An aspartate on the face of a helix, with hydrophobic side chains for neighbours, is the most distinctive residue of this site. It belongs to a four helix bundle protein from a Myxococcales bacterium, whose sequence here may be a single domain. The binder is a 123-residue nanobody. All structures are predicted and all changes in binding are computed from them, so nothing here is a measurement.

Target: MSLRIQTTALEVISLLRPLMPRLRRFDSSLANQIARSASSVALNIGEGEHSSGGTRRQRYLSAAGSANETCSALKVALAWGYLQRQDCEVLFQRLDHILAVLWKLTRTA

Starting nanobody: QVQLVESGGGLVQAGGSLRLSCTASGRTDSTAPYAWFRQAPGKERDRVSAIGWGGLYTWYHDSVKGRFTISRDNAKNTVYLQMNSLKPEDTAVYYCAAGPFDSPSYSEDYEYWGQGTQVTVSS

Folding the sequences together gives this model.
Amino acid sequence: MSLRIQTTALEVISLLRPLMPRLRRFDSSLANQIARSASSVALNIGEGEHSSGGTRRQRYLSAAGSANETCSALKVALAWGYLQRQDCEVLFQRLDHILAVLWKLTRTA
Amino acid sequence: QVQLVESGGGLVQAGGSLRLSCTASGRTDSTAPYAWFRQAPGKERDRVSAIGWGGLYTWYHDSVKGRFTISRDNAKNTVYLQMNSLKPEDTAVYYCAAGPFDSPSYSEDYEYWGQGTQVTVSS
Repeated sequence: MSLRIQTTALEVISLLRPLMPRLRRFDSSLANQIARSASSVALNIGEGEHSSGGTRRQRYLSAAGSANETCSALKVALAWGYLQRQDCEVLFQRLDHILAVLWKLTRTA
Repeated sequence: QVQLVESGGGLVQAGGSLRLSCTASGRTDSTAPYAWFRQAPGKERDRVSAIGWGGLYTWYHDSVKGRFTISRDNAKNTVYLQMNSLKPEDTAVYYCAAGPFDSPSYSEDYEYWGQGTQVTVSS
């Protein structure tokens, strides 16, 4: 692992893990969506690190899309009351950081 | 090389409002996280509020929740703290903090600090 944000993406998964049983009891479809999108962030960052040029940029853009999807799905869980804001505070901090770094890495010039 | 300049402090009566601003200049990166800290005489400096790059993450100390609102304008490199329903215990020097700009930050490792602005709340 050469980028710190891949470690941060794995931390997001670790933070989600204890929440997943509760999410699945309320809404298994949303829980599966969160699990897939959170995993996709880490996987796309890893593939980007082993790529270059336009392929690398596309992998980082895909990671950003998955991070945004994870954020949106967590907001949906909050809106339904499946989770409380304090459950998500650190998750949002980590996802905001991941998005900031990916934005910087994908800016032209 | 980043310089942070706070403004908007002053004297206000209890129950009043103030809006603090913090403008970053120099070699700034709009992706940096920001926070407001405050320090009363003889007290440790405490974090009051924090905001991430996209505004997805915001945080408030329990003593200010519901009264203070943090926001940011990335185009202006400016962070705001709207302080409503002020109490005498809010009296302190308020500091803006930012960064790190070029490496990951998780919440409380701020690289740059302003000189502070005095907020005084009279009863």

Numbering runs sequentially along each chain, without an antibody scheme, and every replacement is in the binder. The aspartate is target Asp96, which hydrogen bonds to the CDR2 backbone at Trp53, Gly54 and Leu56. CDR1 lies over target Ala100 and Trp103, while CDR3 reaches target Arg4, Thr8, Gln93, Arg94, His97 and Lys104. The starting design serves as the current lead until a mutant improves on it.

Introducing p.Trp53Phe, p.Tyr57Phe and p.Thr58Ile into the binder is predicted to lower its affinity. In CDR2, Trp53 rests on target Leu99, Ala100 and Trp103, Tyr57 lies against target Glu89 and Gln93, and Thr58 only grazes the site. The mutant has no reliable pose, so the contacts cannot explain why these fairly conservative changes fare poorly together.

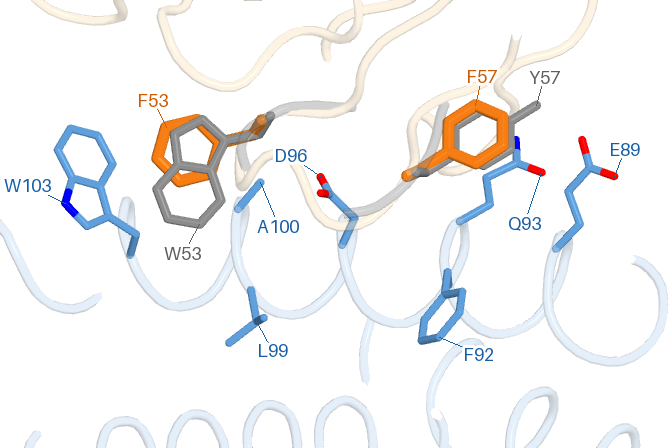
Replacements p.Trp53Phe and p.Tyr57Phe near target Glu89, Gln93 and Trp103, with old side chains gray, new ones orange and target residues blue. Dashes in these pictures mark polar contacts in a single prediction; the text follows the consensus of the predictions, so the two can differ.

The mutant with p.Tyr57Arg and p.Thr58Ile is modelled to associate far less readily than the current lead. Arginine could in principle pair with target Glu89, but no dependable complex emerges. A flexible, charged chain may be a poor substitute for a flat ring against the helix.

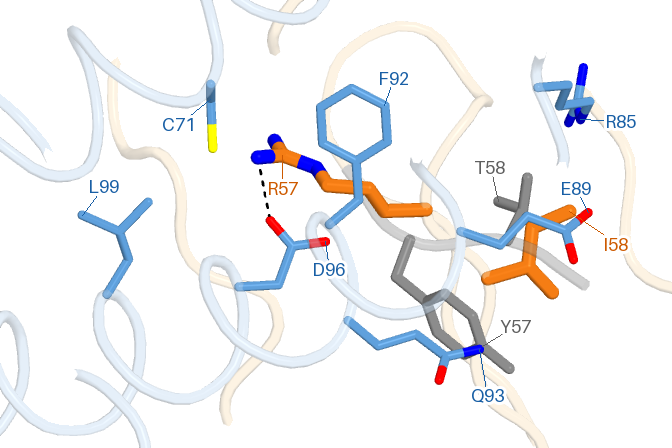
Replacements p.Tyr57Arg and p.Thr58Ile near target Arg85, Glu89 and Gln93.

Carrying p.Asp29Arg, p.Leu56Trp and p.Tyr57Glu, the binder is expected to attach much less firmly, and its position becomes uncertain. Asp29 in CDR1 forms a salt bridge with target Lys104, which arginine would repel. Tryptophan may crowd the space Leu56 fills against target Cys71, Phe92 and Leu95, and Glu57 would face a like charge in target Glu89.

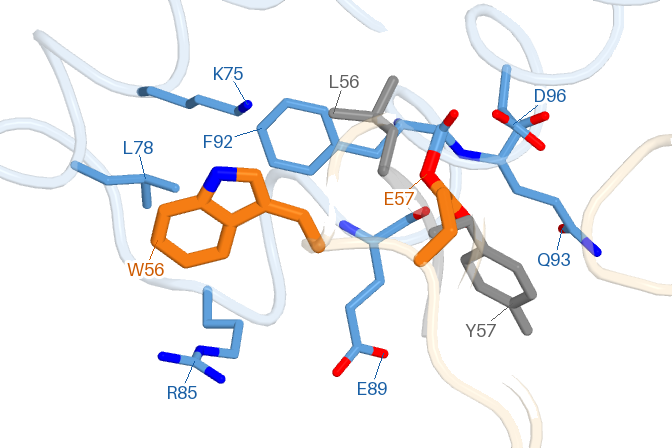
Replacements p.Leu56Trp and p.Tyr57Glu near target Glu89, Phe92 and Asp96.

Introducing p.Asp102Ile, p.Ser103Thr and p.Tyr106Trp into CDR3 sharply lowers predicted affinity and leaves no trustworthy pose. Isoleucine cannot keep the salt bridge from Asp102 to target Lys104. Tryptophan is bulkier than Tyr106, which hydrogen bonds to target Thr8 and leans on target Arg94. Ser103 makes only slight contact, so the other two changes are likelier causes.

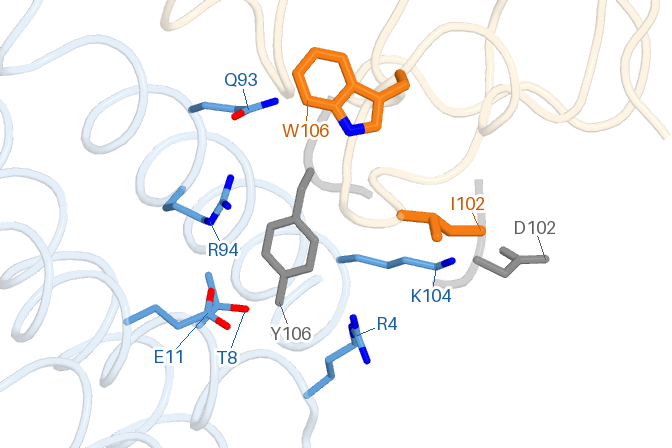
Replacements p.Tyr106Trp and p.Asp102Ile, overlaid on the earlier pose near target Thr8, Arg94 and Lys104.

With p.Gly54Tyr, p.Leu56Met and p.Tyr57Gln, the computed association is far weaker than that of the current lead. All fall in the CDR2 turn that wraps target Asp96. A large ring in place of glycine could push that backbone away, while the other changes trade shaped side chains for flexible ones. No settled pose is available to test this.

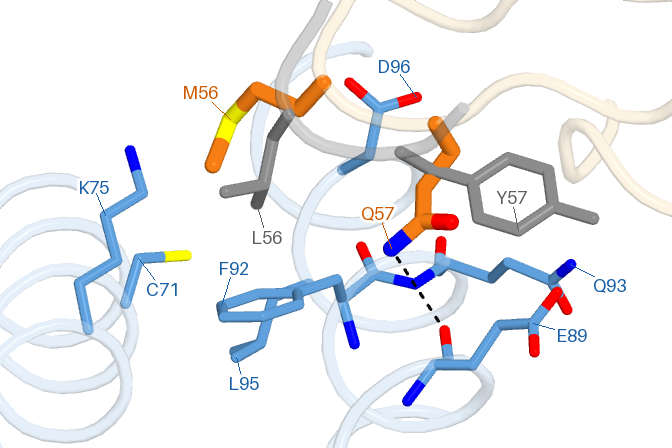
Replacements p.Leu56Met and p.Tyr57Gln near target Cys71, Phe92 and Asp96.

Carrying p.Thr31Ile, p.Gly52Asn and p.Trp59Asn, the binder is predicted to hold much less firmly, with no clear placement. Thr31 in CDR1 sits on target Ala100 and Trp103, whereas Gly52 and Trp59 only brush target Asp96 and Glu89, respectively. The latter pair flank the CDR2 turn and may matter for its shape.

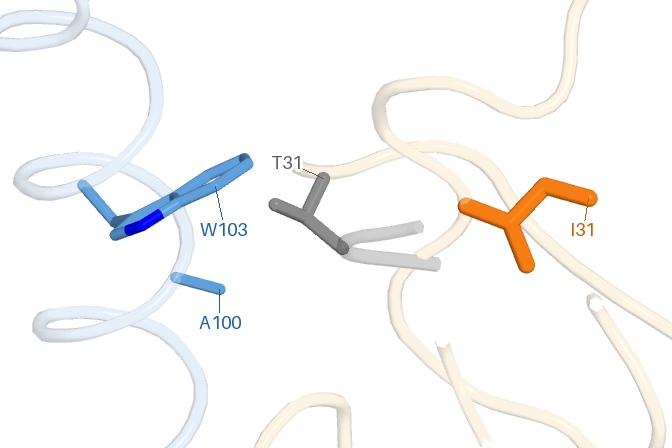
Replacement p.Thr31Ile, overlaid on the earlier pose beside target Ala100 and Trp103.

Introducing p.Tyr57Gln, p.Asp102Tyr and p.Tyr106Ser greatly reduces modelled affinity. The mutant gives up both tyrosine rings that flank target Gln93, along with a charge pairing to target Lys104. It cannot be placed with confidence, and the share of each loss is unknown.

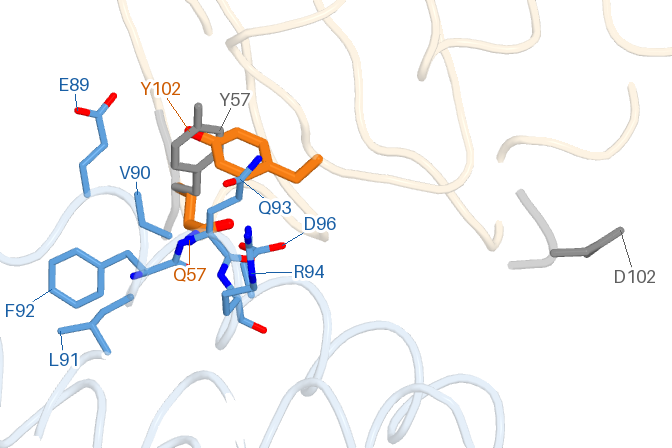
Replacements p.Tyr57Gln and p.Asp102Tyr, overlaid on the earlier pose near target Glu89, Gln93 and Arg94.

The mutant bearing p.Trp53Val, p.Gly54Asn and p.Tyr106Arg is expected to associate far less readily and has no credible pose. Valine probably covers too little of the target's Leu99, Ala100 and Trp103 patch. Asn54 adds bulk beside target Asp96, and Arg106 would bring positive charge toward target Arg94.

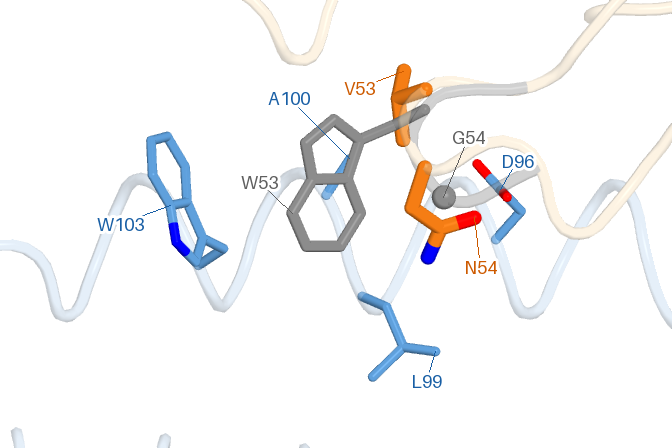
Replacements p.Trp53Val and p.Gly54Asn, overlaid on the earlier pose near target Asp96, Leu99 and Trp103.

Carrying p.Thr31Tyr, p.Gly52Arg and p.Leu56Ile, the binder attaches much less firmly in the prediction, and its orientation is unresolved. Isoleucine preserves the hydrophobic character that suits target Cys71 and Phe92. The larger changes are more suspect, since they put a ring against target Trp103 and a long chain where glycine sits near target Asp96.

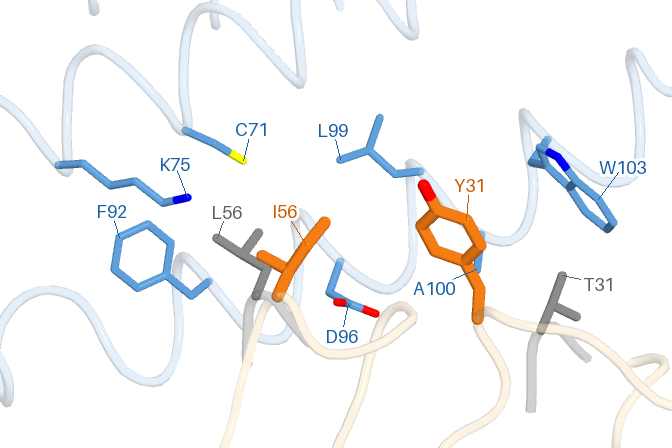
Replacements p.Leu56Ile and p.Thr31Tyr, overlaid on the earlier pose near target Cys71, Phe92 and Trp103.

Introducing p.Leu56Val, p.Ser105Asp and p.Ser107Asn raises predicted affinity, and this mutant becomes the current lead. Val56 still touches target Cys71 and Asp96, but lacks leucine's contacts with target Phe92 and Leu95 and its backbone hydrogen bond. Binder Tyr57 moves from target Glu89 onto Phe92, and binder Tyr106 gains a hydrogen bond to target Asp96. In CDR3, Asp105 lightly touches target Gln93 and Arg94, and Asn107 grazes Gln93. The gain may come from the loops settling differently, though no replacement is isolated.

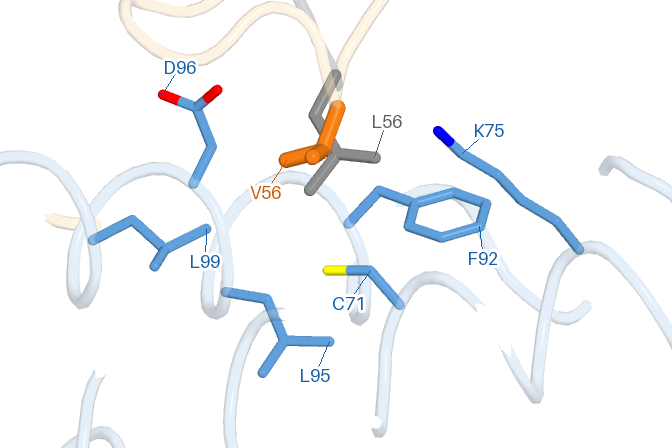
Replacement p.Leu56Val among target Cys71, Phe92, Leu95 and Asp96.

With p.Thr31Asp, p.Gly54Lys and p.Val56Glu, the binder is computed to associate far less readily than the current lead, without a reliable pose. Each puts a charge into a close-fitting position. Glu56 looks especially costly, as it would be partly buried against target Cys71 and next to the like charge of target Asp96.

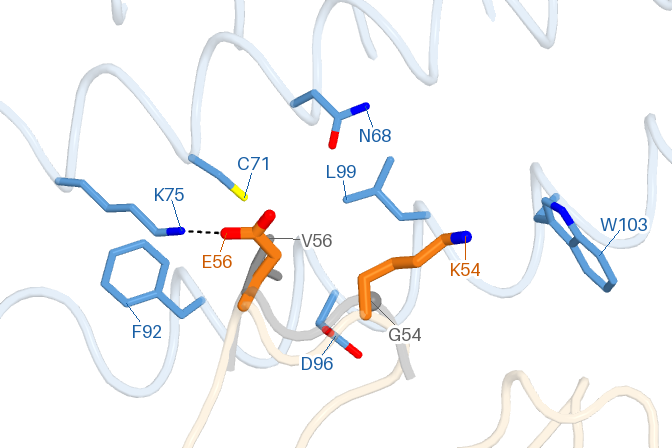
Replacements p.Val56Glu and p.Gly54Lys near target Cys71, Asp96 and Leu99.

Carrying p.Trp53Lys, p.Tyr57Leu and p.Asp105Glu, the binder is expected to attach much more weakly, and no convincing complex forms. Lysine seems ill suited to the hydrophobic patch around target Ala100, and leucine lacks the flat face that Tyr57 lays across target Phe92, Gln93 and Asp96. The change at 105 is mild and peripheral.

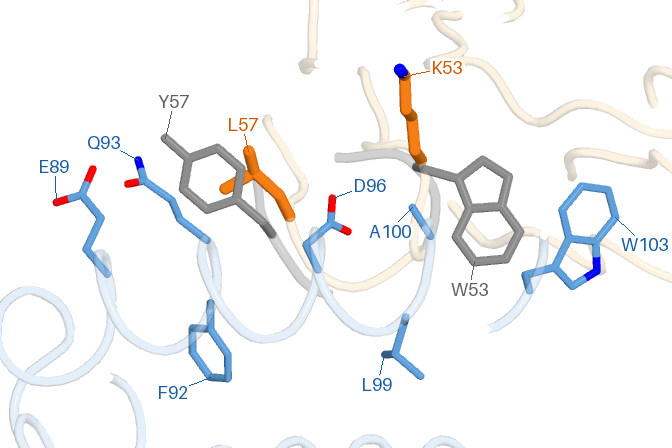
Replacements p.Tyr57Leu and p.Trp53Lys near target Phe92, Asp96 and Trp103.

Introducing p.Trp53Phe and p.Thr58Ile raises predicted affinity substantially, and both pass into the current lead. Phe53 keeps the backbone hydrogen bond to target Asp96 and the packing on target Ala100 and Trp103, while releasing Leu99. Ile58, like the threonine before it, has no stable target contact. Binder Tyr57 now packs against and hydrogen bonds to target Glu89, and its backbone engages target Asp96, suggesting a better-seated turn. The same pair fared poorly in the first mutant, which also had Phe57 and lacked the changes at 56, 105 and 107, so context evidently matters.

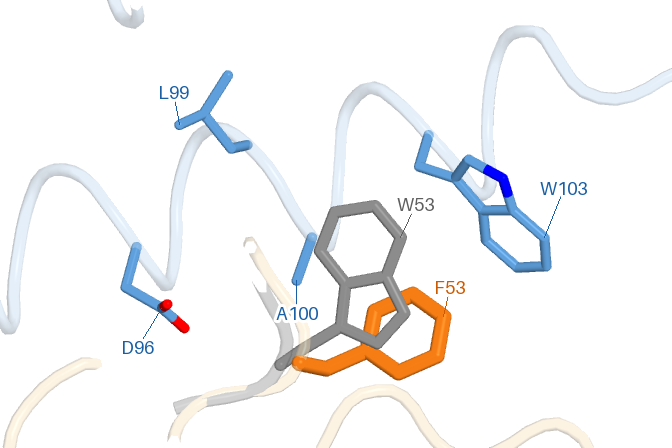
Replacement p.Trp53Phe beside target Asp96, Leu99, Ala100 and Trp103.

The mutant with p.Ser103Gly, p.Asp105Gly and p.Tyr106Arg is modelled to associate far less readily. Tyr106 in the current lead packs on and hydrogen bonds to target Gln93, Asp96 and His97. Arginine keeps none of this, the glycines lose the light contacts of their predecessors, and binder Pro104 loses its backbone bond to target Arg94. A new salt bridge from binder Arg47 to target Glu89 does not make up for a CDR3 that appears to have loosened.

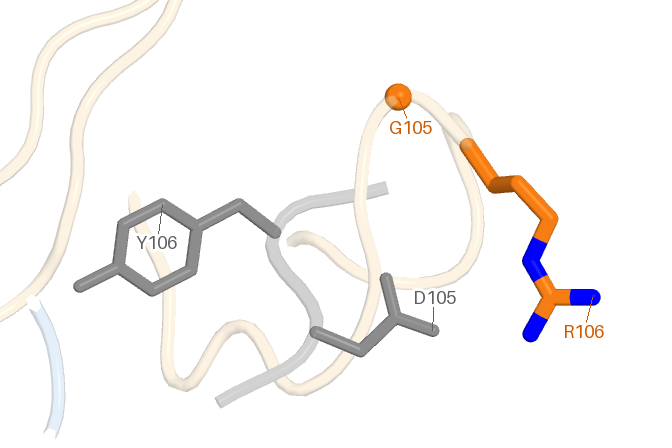
Replacements p.Tyr106Arg and p.Asp105Gly, with the old binder overlaid on the new pose and no target residue close enough to show.

Carrying p.Tyr34Met, p.Glu108Ala and p.Asp109Glu, the binder is predicted to attach more firmly, and this mutant takes over as the current lead. None of these positions, one in CDR1 and two in CDR3, contacts the target steadily before or after. Binder Ser103 gains a backbone hydrogen bond to target His97, hinting at an indirect effect on loop shape, but the contacts explain little more.

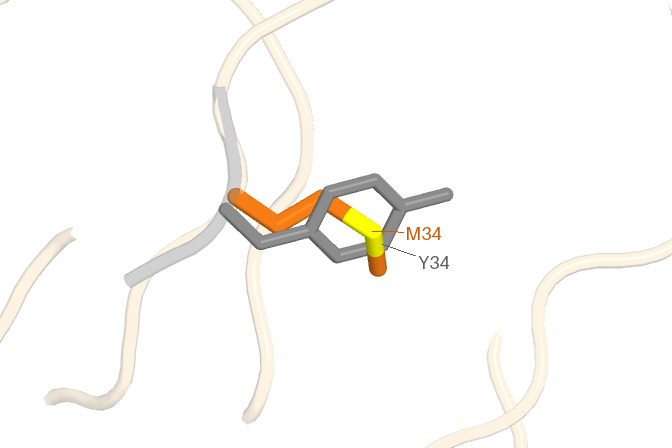
Replacement p.Tyr34Met, with no target residue close enough to show.

Introducing p.Gly54Asn, p.Ser103Phe and p.Tyr106Phe steeply lowers computed affinity. Asn54 keeps the backbone bond to target Asp96, adds another to that residue's main chain and touches target Leu99. CDR3, however, retreats: Phe103 loses the bond to target His97, Phe106 retains only packing on target Gln93, and binder Asn107 loses its bond to Gln93. In CDR2, Val56 shifts from target Leu99 to Phe92 and Tyr57 stops packing on Asp96. The missing hydroxyl at 106 and the bulk at 103 are both plausible causes.

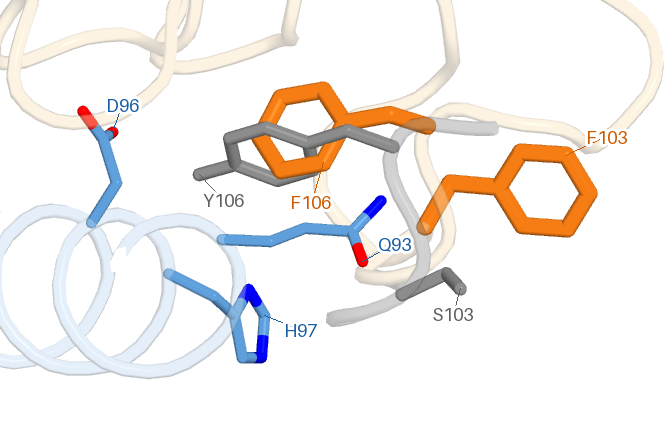
Replacements p.Tyr106Phe and p.Ser103Phe near target Gln93, Asp96 and His97.

With p.Gly52Asp and p.Pro104Leu, expected association falls far below that of the current lead, and the pose is uncertain. Asp52 would bring negative charge close to target Asp96. Leucine removes the proline ring that rests on target Arg94 and His97 and probably stiffens CDR3.

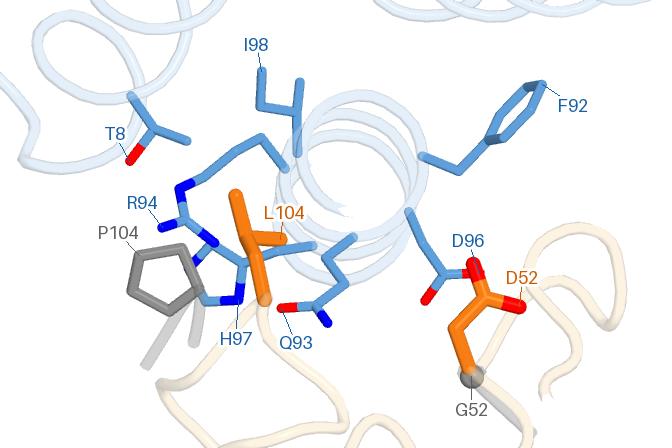
Replacements p.Pro104Leu and p.Gly52Asp, overlaid on the earlier pose near target Arg94, Asp96 and His97.

Carrying p.Gly54Ala, p.Tyr57Phe and p.Ser103Thr, the binder is predicted to attach about as firmly, so the current lead stays. Ala54 keeps its backbone bond and adds packing on target Asp96 and Leu99, while Thr103 keeps the bond to target His97. Phe57 loses target Glu89 but holds its other contacts. Binder Tyr106 and Asn107 each lose a hydrogen bond, while binder Trp59 and Pro104 gain packing on target Glu89 and Thr8, respectively. These exchanges seem to balance.

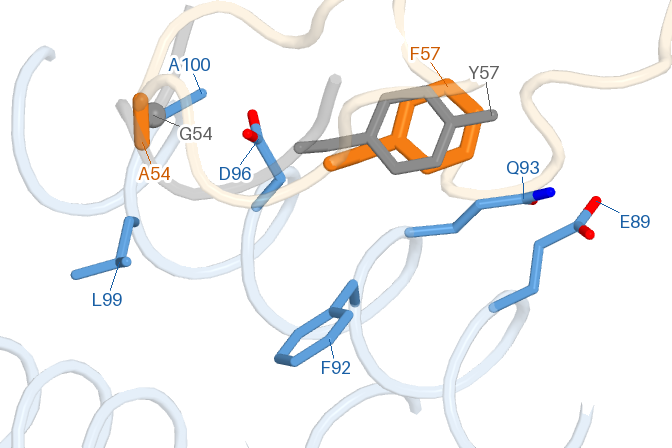
Replacements p.Tyr57Phe and p.Gly54Ala near target Glu89, Phe92, Asp96 and Leu99.

Introducing p.Arg27Asn, p.Phe53Trp and p.Tyr57Arg greatly lowers predicted affinity and leaves no dependable pose. Removing Arg27 from CDR1 should ease repulsion with target Lys104, and Trp53 worked in earlier leads, though it may fit this one less well. Arg57 is the likeliest culprit, since every mutant without an aromatic ring there fares badly, albeit always alongside other changes.

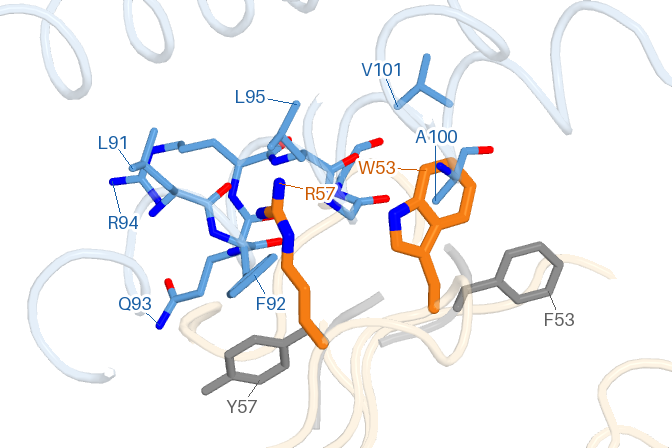
Replacements p.Tyr57Arg and p.Phe53Trp, overlaid on the earlier pose near target Phe92, Gln93, Asp96 and Ala100.

The best design overall carries p.Tyr34Met, p.Trp53Phe, p.Leu56Val, p.Thr58Ile, p.Ser105Asp, p.Ser107Asn, p.Glu108Ala and p.Asp109Glu. It is predicted to bind far better than the starting nanobody, through a confidently modelled interface.

Final nanobody: QVQLVESGGGLVQAGGSLRLSCTASGRTDSTAPMAWFRQAPGKERDRVSAIGFGGVYIWYHDSVKGRFTISRDNAKNTVYLQMNSLKPEDTAVYYCAAGPFDSPDYNAEYEYWGQGTQVTVSS

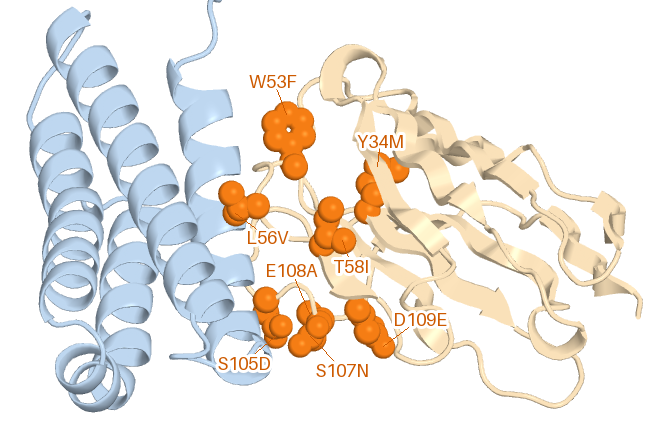
The whole final complex, with the target pale blue, the binder pale orange and side chains that differ from the start as orange spheres.

The predictions favor a binder built around target Asp96, which hydrogen bonds to the backbone of binder residues 53 to 57 and to Tyr106. In CDR2 they favor glycine at 52, glycine or alanine at 54, an aromatic ring at 53 against target Ala100 and Trp103, and a compact hydrophobe at 56 against target Cys71 and Leu99. Position 57 wants a ring across target Phe92 and Gln93, with the hydroxyl that reaches target Glu89 apparently optional. In CDR3 they favor serine or threonine at 103, proline at 104 against target Arg94 and His97, and tyrosine at 106, with Asn107 bonding to target Gln93. In CDR1, Thr31 rests on target Trp103 and Asp29 pairs with target Arg107.

Because replacements come in groups, these preferences are inferences. Like charges remain between binder Arg27 and target Lys104, and between binder Lys65 and target Arg85, and any benefit from relieving them is unestablished. The predictions weigh most consistently against charged side chains in the CDR2 turn, bulk at 52 or 54, loss of the ring at 53 or 57, and replacement of Tyr106.